# A nanobody against a YqcC family protein

The surface this nanobody covered on its target, a YqcC family protein from Sedimenticola, was made of helices and their adjoining loops. One stretch offered a pair of leucines. Another mixed glutamates and glutamines with a methionine and a tryptophan, and an aspartate lay nearby.

Target sequence: MGRRNEVDRLVQEMEHEMRLLGIWSSIPPSAEALASEFPFCYDTLQFDQWLQWVFLPRIHAVLDAGAALPAASDIAPLAEVWFIEQEMAQEAARLVGLIRRFDQVISGQ

Starting nanobody: QVQLQESGGGLVQPGGSLRLSCAASGTIISDSGMGWYRQAPGKERELVASIYANGTTRYAESVEGRFTISRDNVKNTLYLQMNSLKPEDTAMYYCRDLGNRSWGQGTQVTVSS

In silico complex, binder last:
Amino acid sequence: MGRRNEVDRLVQEMEHEMRLLGIWSSIPPSAEALASEFPFCYDTLQFDQWLQWVFLPRIHAVLDAGAALPAASDIAPLAEVWFIEQEMAQEAARLVGLIRRFDQVISGQ
Amino acid sequence: QVQLQESGGGLVQPGGSLRLSCAASGTIISDSGMGWYRQAPGKERELVASIYANGTTRYAESVEGRFTISRDNVKNTLYLQMNSLKPEDTAMYYCRDLGNRSWGQGTQVTVSS
């Protein structure tokens, strides 16, 4: 399986898992919140909002344009901490696993 | 506003059974993951059982085979059937909607002779 095909599969599965958990929202954050210059928009977005409204659209745009995938990714540590803080670590274990696999694929592991 | 109201707790002897209910309003429980959690005195709140939007379930190892999570989508109500209760199951039990991360107020279960 090609690297780009696996990334496409992983991001589709992330959306599916977010929907199963019930954390996929139809109401977008404000344009101001989405314009944050902080990593992961940590000052304006929760991690699940960043994943849905910033991360996934960016990866879809990269895939659609045939552009180069990022050279590195390290999202899983943040996801692990955030779901622990939400007391959802067990429920979100598959989603975190998908994110960890994405990091590995992007980073050449 | 999302409201979750637990009921069905009480005092029961070891080996007994209880059924907890969680009536939900302001949310549709079939659209989200739902869970039962418990907190014993001096301990952290822990997951007991969860049911996902597609109906699959998961249980903590300590309760598997004894507890059953279910829901009635028409009544918008989550249930926890608790059988073969042990003193270790004594705790405040909370219902939770995973999508909006709302908690109920809790219902006390006490297993004592």
């Amino acid at each position: 399986m090609g690297r780009r095909n696996e990334v496409d599969r992983l991001v589709q599965e992330m959306e599916h898992e977010m929907r199963l958990l019930g954390i996929w929202s139809s109401i977008p954050p404000s344009a101001e919140a989405l314009a944050s210059e902080f990593p992961f928009c940590y000052d304006t977005l929760q991690f699940d909002q960043w994943l849905q409204w910033v991360f996934l659209p960016r990866i879809h745009a990269v895939l659609d344009a045939g552009a180069a995938l990022p050279a590195a990714s390290d999202i899983a540590p943040l996801a692990e901490v955030w779901f622990i803080e939400q007391e959802m670590a067990q429920e979100a274990a598959r989603l975190v696993g998908l994110i960890r696999r994405f990091d590995q694929v992007i980073s050449g592991q | 506003q999302v409201q979750l109201q637990e009921s069905g707790g009480g005092l029961v002897q070891p080996g007994g059974s209880l059924r907890l209910s969680c009536a939900a309003s302001g949310t549709i429980i079939s659209d989200s993951g739902m869970g039962w959690y418990r907190q014993a005195p001096g301990k952290e709140r822990e997951l007991v059982a969860s049911i996902y939007a597609n109906g699959t379930t998961r249980y903590a190892e300590s309760v598997e085979g004894r507890f059953t999570i279910s829901r009635d989508n028409v009544k918008n109500t989550l249930y926890l059937q608790m059988n073969s209760l042990k003193p270790e199951d004594t705790a405040m039990y909370y219902c939770r909607d995973l999508g909006n991360r709302s908690w109920g107020q809790g219902t006390q279960v006490t297993v004592s002779s």

Residues are numbered sequentially along each chain, without an antibody numbering scheme. All structures and binding effects here were computed by a model rather than measured. Each mutant was built from, and compared with, the best design so far, called the baseline.

At the start, the nanobody's CDR1 and CDR2 met the target's Leu20 and Leu21, while CDR3 reached Asp48, Trp82 and the stretch from Gln86 to Glu91. The framework took part too: its Tyr37, Arg45, Leu47 and Trp103 lay against the target's Glu87, Gln90 and Glu91.

## The CDR loops and their helical partners

L98H/R101G ranked far lower than the starting design. In CDR3, Leu98 had rested against the target's Met88 and Glu91, while Arg101 formed a salt bridge with Asp48 and lay along Trp82, Gln86 and Met88. The model could not place the mutant reliably. Histidine is more polar than leucine and glycine has no side chain, so either change could have been responsible.

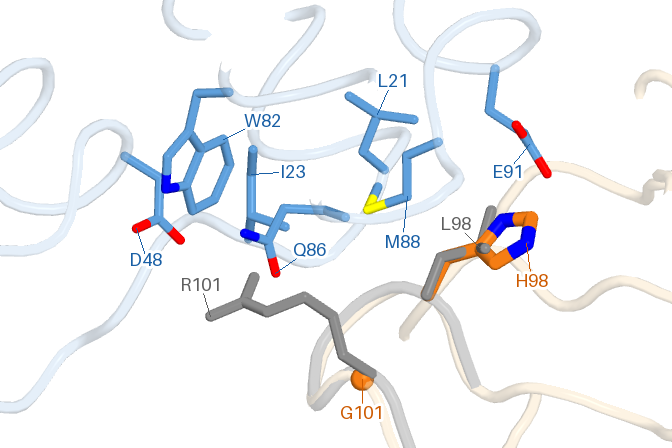
L98H/R101G laid onto the baseline pose near the target's Asp48, Met88 and Glu91, with old side chains in gray, new ones in orange and target residues in blue. Throughout, dashed lines are the polar contacts of just the one model drawn; the description keeps to bonds found in a majority of the models.

Y52T/R101F also brought a large predicted loss, with no dependable pose. Tyr52 in CDR2 had leaned on the target's Glu91, which a short threonine might not reach. Phenylalanine at 101 kept some bulk but had no charge to offer the target's Asp48. The two effects could not be separated.

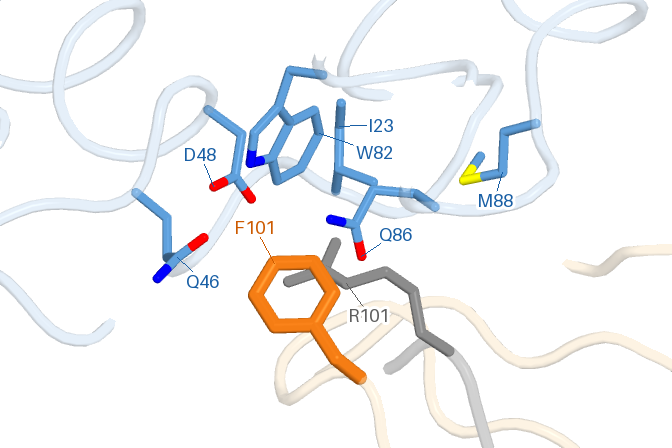
R101F beside the target's Asp48, Trp82, Gln86 and Met88.

N54Q alone was predicted to be very harmful. Asn54 in CDR2 had sat against the target's Leu20, and the mutant's placement was uncertain. Glutamine carries the same amide on a side chain one carbon longer, which suggested that length mattered here.

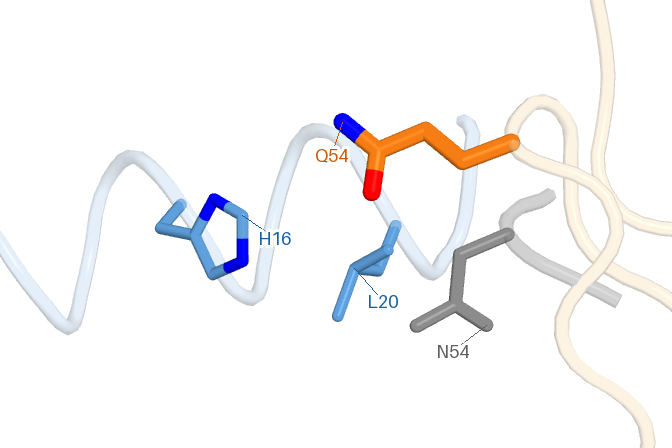
N54Q near the target's His16 and Leu20.

With S32V/A53R, predicted binding was sharply reduced. Ser32 in CDR1 had only grazed the target's Leu20, Leu21 and Gly22, whereas Ala53 in CDR2 both packed against Leu20 and made a backbone-to-backbone hydrogen bond with it. No convincing complex emerged. A long, charged arginine may have suited that leucine poorly, though the valine could also have contributed.

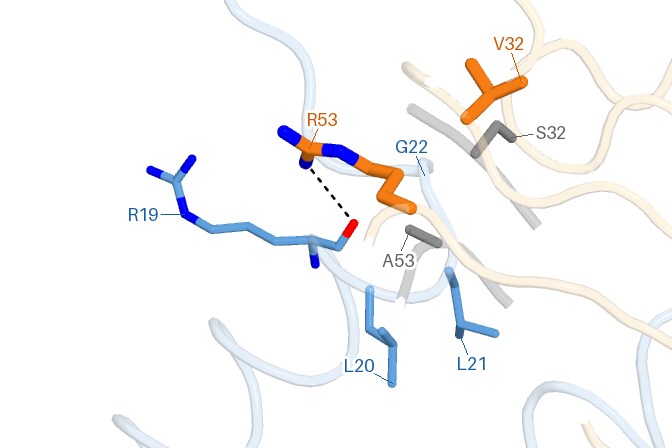
S32V/A53R beside the target's Arg19, Leu20, Leu21 and Gly22.

## Around the target's Leu20 and Gly22

G99A left predicted binding essentially unchanged. Gly99 in CDR3 had brushed the target's Leu21, Gly22 and Ile23, and alanine made no lasting contact. The nanobody shifted, however. Its Gly33 lost a backbone hydrogen bond to the target's Leu21, and its Tyr37 and Arg45 lost their bonds to Glu87. In exchange, Tyr37 settled against the target's Glu91, and Arg45 and Leu47 made backbone hydrogen bonds to Gln90. The trade apparently evened out, and the starting design remained the baseline.

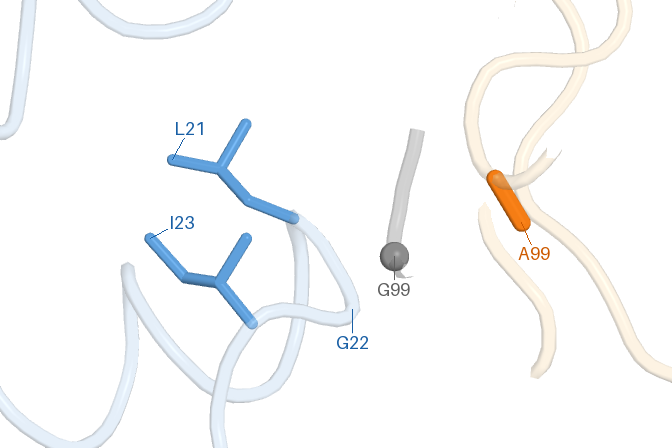
G99A near the target's Leu21, Gly22 and Ile23.

A53V produced a large predicted gain and became the new baseline. Valine kept alanine's backbone hydrogen bond and packing with the target's Leu20. Nearby, the nanobody's Tyr52 now also touched Leu20, and its Ser50 gained a hydrogen bond to the target's Glu91. A slightly larger hydrophobic side chain probably fitted the leucine better and helped seat the rest of CDR2.

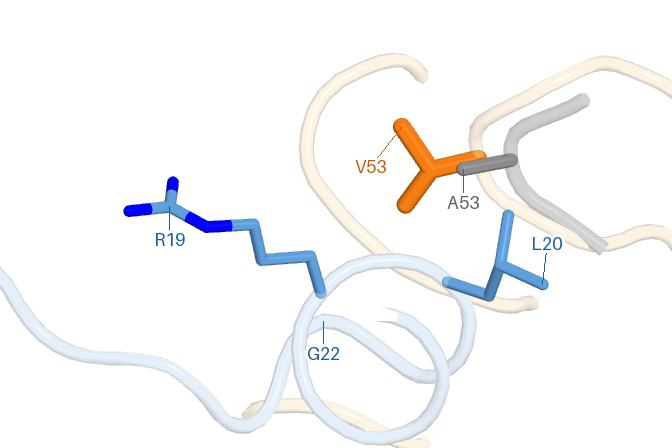
A53V with the target's Arg19, Leu20 and Gly22.

## From the Glu91 helix to the Gly22 loop

S50K ranked far below this baseline. Ser50 in CDR2 had been hydrogen-bonded to the target's Glu91, and with lysine the model found no trustworthy pose. A positive charge beside a glutamate looks attractive, but the much longer side chain may have had too little room.

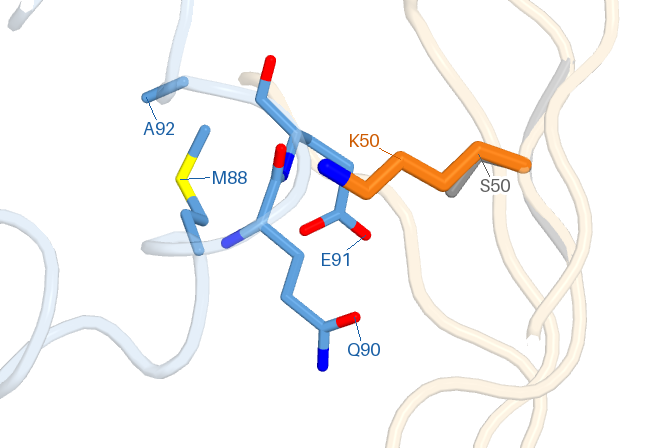
S50K laid onto the baseline pose beside the target's Met88, Gln90 and Glu91.

Predicted binding also fell steeply for R96A/L98N, which could not be docked with confidence. In CDR3, Arg96 had hydrogen-bonded to the backbone of the target's Gln86 and Glu87, something alanine's side chain cannot do. Asparagine replaced the hydrophobic Leu98 next to the target's Met88 with a polar group. Either was a plausible cause.

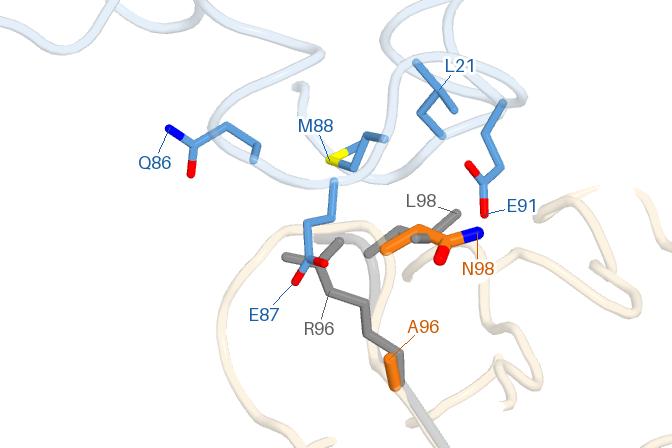
R96A/L98N laid onto the baseline pose near the target's Gln86, Glu87, Met88 and Glu91.

G33S/G99I was predicted to do considerable harm. In CDR1, Gly33's backbone bond to the target's Leu21 gave way to a bond from serine to the backbone of Leu20, while Ile99 pressed against the target's Gly22. The nanobody moved much as it had with G99A, trading the Tyr37 and Arg45 bonds to Glu87 for backbone bonds to Gln90, and its Leu47 also left the target's Glu91. Since a similar shift had been harmless before, the movement alone did not explain the loss.

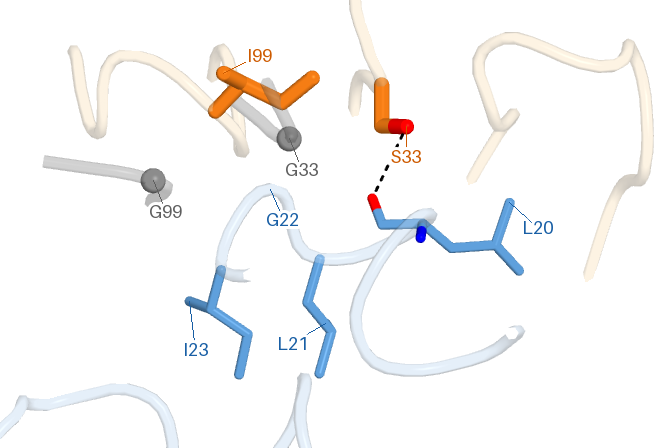
G33S/G99I beside the target's Leu20, Leu21, Gly22 and Ile23.

## CDR2 across Leu20 and Glu91

Y52Q/N54D improved predicted binding and was carried forward. Tyr52 had touched the target's Leu20 and Glu91 and hydrogen-bonded to the Glu91 backbone. Glutamine kept only the Leu20 contact, and the nanobody's Ser50 lost its bond to Glu91 as well. Asp54, about the size of asparagine, stayed against Leu20. These contacts did not account for the gain, and neither change could be credited alone.

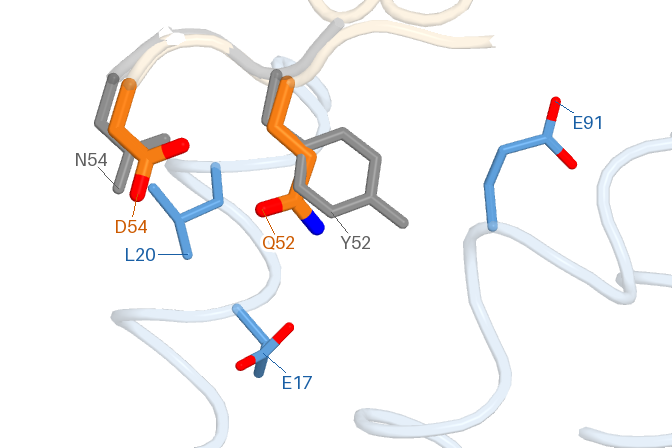
Y52Q/N54D near the target's Glu17, Leu20 and Glu91.

Q52Y/R58D ranked higher again and took over as the baseline. The restored tyrosine spanned the target's Leu20, Leu21 and Glu91, and the bond from the nanobody's Ser50 to Glu91 returned. Arg58 in CDR2 had lain against the target's Gln90 and hydrogen-bonded to its backbone, whereas aspartate made no persistent contact. The ring's broader coverage may have helped, but tyrosine had just been removed in another improved mutant, so Asp58 could have mattered as much.

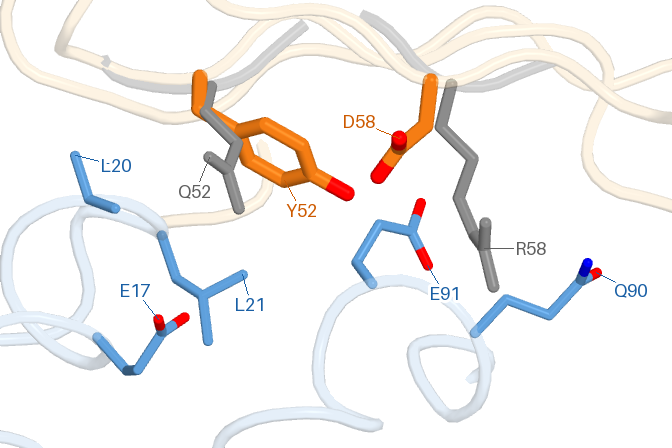
Q52Y/R58D with the target's Leu20, Leu21, Gln90 and Glu91.

For S32K/D54Y, the predicted loss was large and the pose unresolved. The nanobody's Ser32 had only skimmed the target's Leu21 and Gly22, and its Asp54 had packed against Leu20. A bulky tyrosine failing at 54 would fit the N54Q result, although the long, charged lysine could not be ruled out.

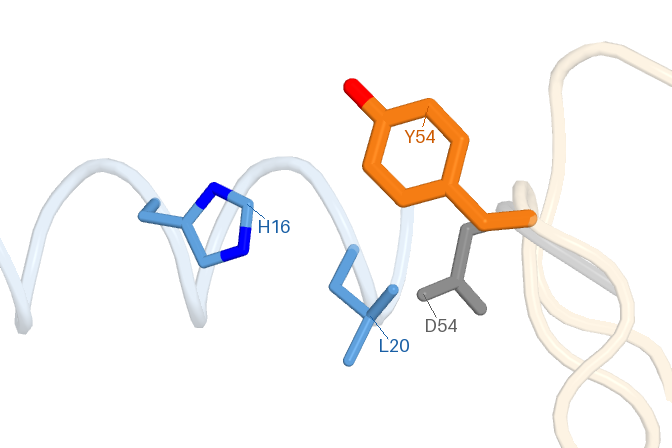
D54Y near the target's His16 and Leu20.

D54N/T56S was predicted to be harmless but offered no gain, so it was not kept. Asparagine lay against the target's Leu20 just as aspartate had, and position 56 in CDR2 made no regular contact as either threonine or serine. This suggested that the negative charge at 54 was dispensable.

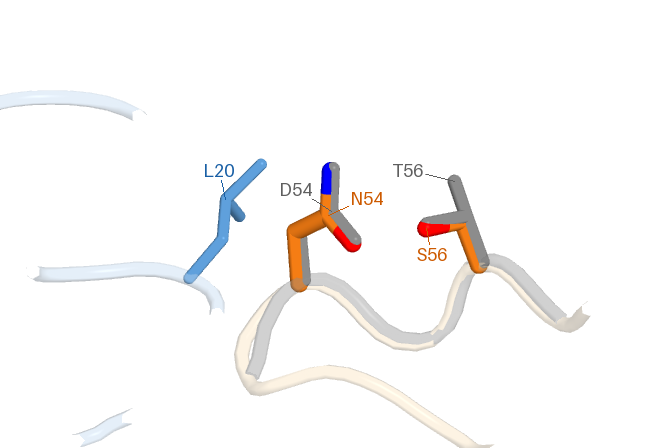
D54N/T56S with the target's Leu20.

## The Asp48 contact and the leucine edge

R101K ranked about level with the baseline, which kept its arginine. Lysine preserved the salt bridge to the target's Asp48 but gave up the packing against Trp82, Gln86 and Met88. A long, positive side chain therefore seemed to be enough here. That fitted the earlier losses with glycine and phenylalanine, though both had come with a second change.

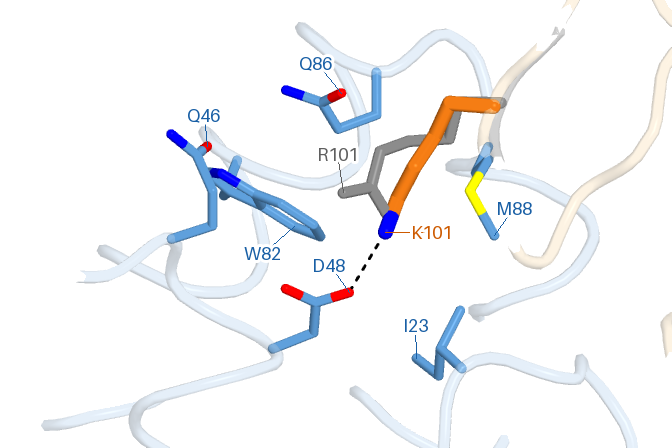
R101K beside the target's Asp48, Trp82, Gln86 and Met88.

G33D/R96Y greatly reduced predicted binding and left no reliable complex to inspect. Aspartate added a charged side chain where the nanobody's Gly33 had met the backbone of the target's Leu21. Tyrosine at 96 was unlikely to reproduce arginine's bonds to the target's Gln86 and Glu87 backbone. Both changes disturbed a backbone contact, and their shares of the loss were unknown.

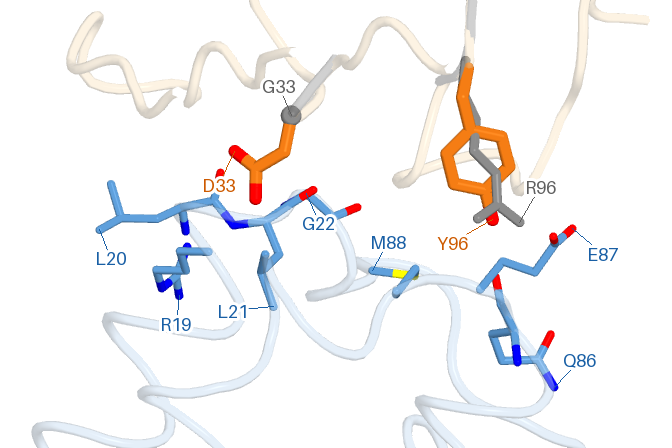
G33D/R96Y laid onto the baseline pose near the target's Leu21, Gln86 and Glu87.

D54E ranked lower, a plain loss rather than a collapse. Glutamate still touched the target's Leu20, so the contacts showed no obvious cause. As with N54Q, though, the change added one carbon and kept the functional group, again pointing to a preference for short side chains.

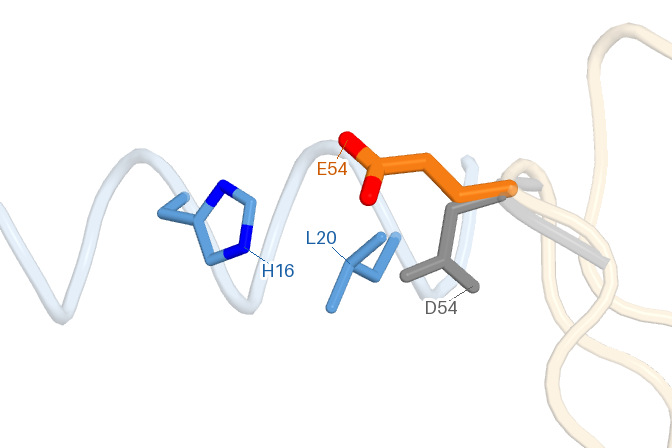
D54E near the target's His16 and Leu20.

G33P was predicted to be severely harmful, and the model could not settle on a pose. The nanobody's Gly33 had shared a backbone hydrogen bond with the target's Leu21. Proline lacks a backbone NH and restricts the chain's shape, either of which could have spoiled that approach. Together with the serine and aspartate mutants, this suggested a site best suited to glycine.

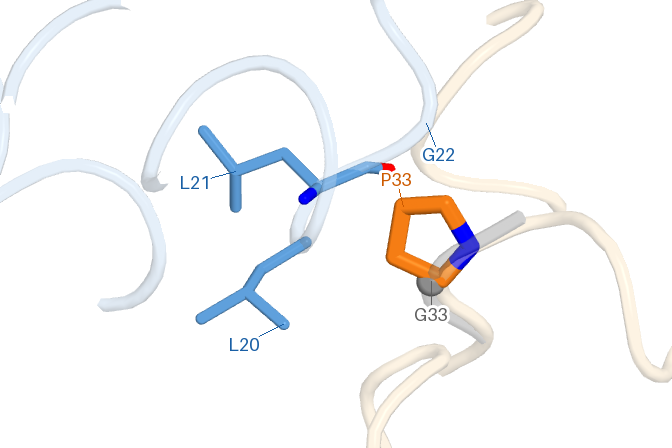
G33P laid onto the baseline pose beside the target's Leu20, Leu21 and Gly22.

## The whole interface

The best design was the baseline reached with Q52Y/R58D. It differed from the start by A53V/N54D/R58D, ranked far higher, and had a confidently predicted interface.

Final nanobody: QVQLQESGGGLVQPGGSLRLSCAASGTIISDSGMGWYRQAPGKERELVASIYVDGTTDYAESVEGRFTISRDNVKNTLYLQMNSLKPEDTAMYYCRDLGNRSWGQGTQVTVSS

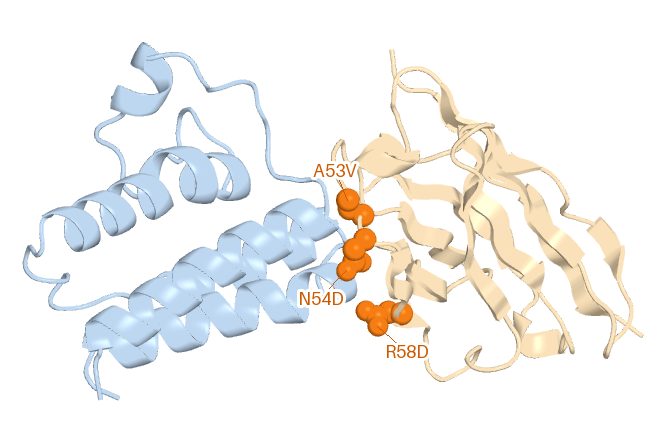
The final complex, with the target in pale blue, the nanobody in pale orange and the side chains that differ from the start as orange spheres.

At the target's Leu20 and Leu21, the predictions favor a close fit with backbone hydrogen bonds. That means glycine at nanobody position 33, a small hydrophobic valine at 53 (the clearest single gain) and a short aspartate or asparagine at 54. Tyr52 links this patch to the target's Glu91, although glutamine was also workable, and position 58 did not need to keep its contact with the target's Gln90.

Along the target's Gln86 to Glu91, they favor a small serine at 50, arginine at 96 and hydrophobic leucine at 98, the latter two supported only by paired changes. The target's Asp48 appears to want arginine or lysine at 101. The framework's Tyr37, Arg45, Leu47 and Trp103 complete the modelled interface but were never varied.

The predictions argue against replacing Gly33, lengthening the side chain at 54 or putting lysine at 50, and, less directly, against arginine at 53 or removing the positive charge at 96 or 101.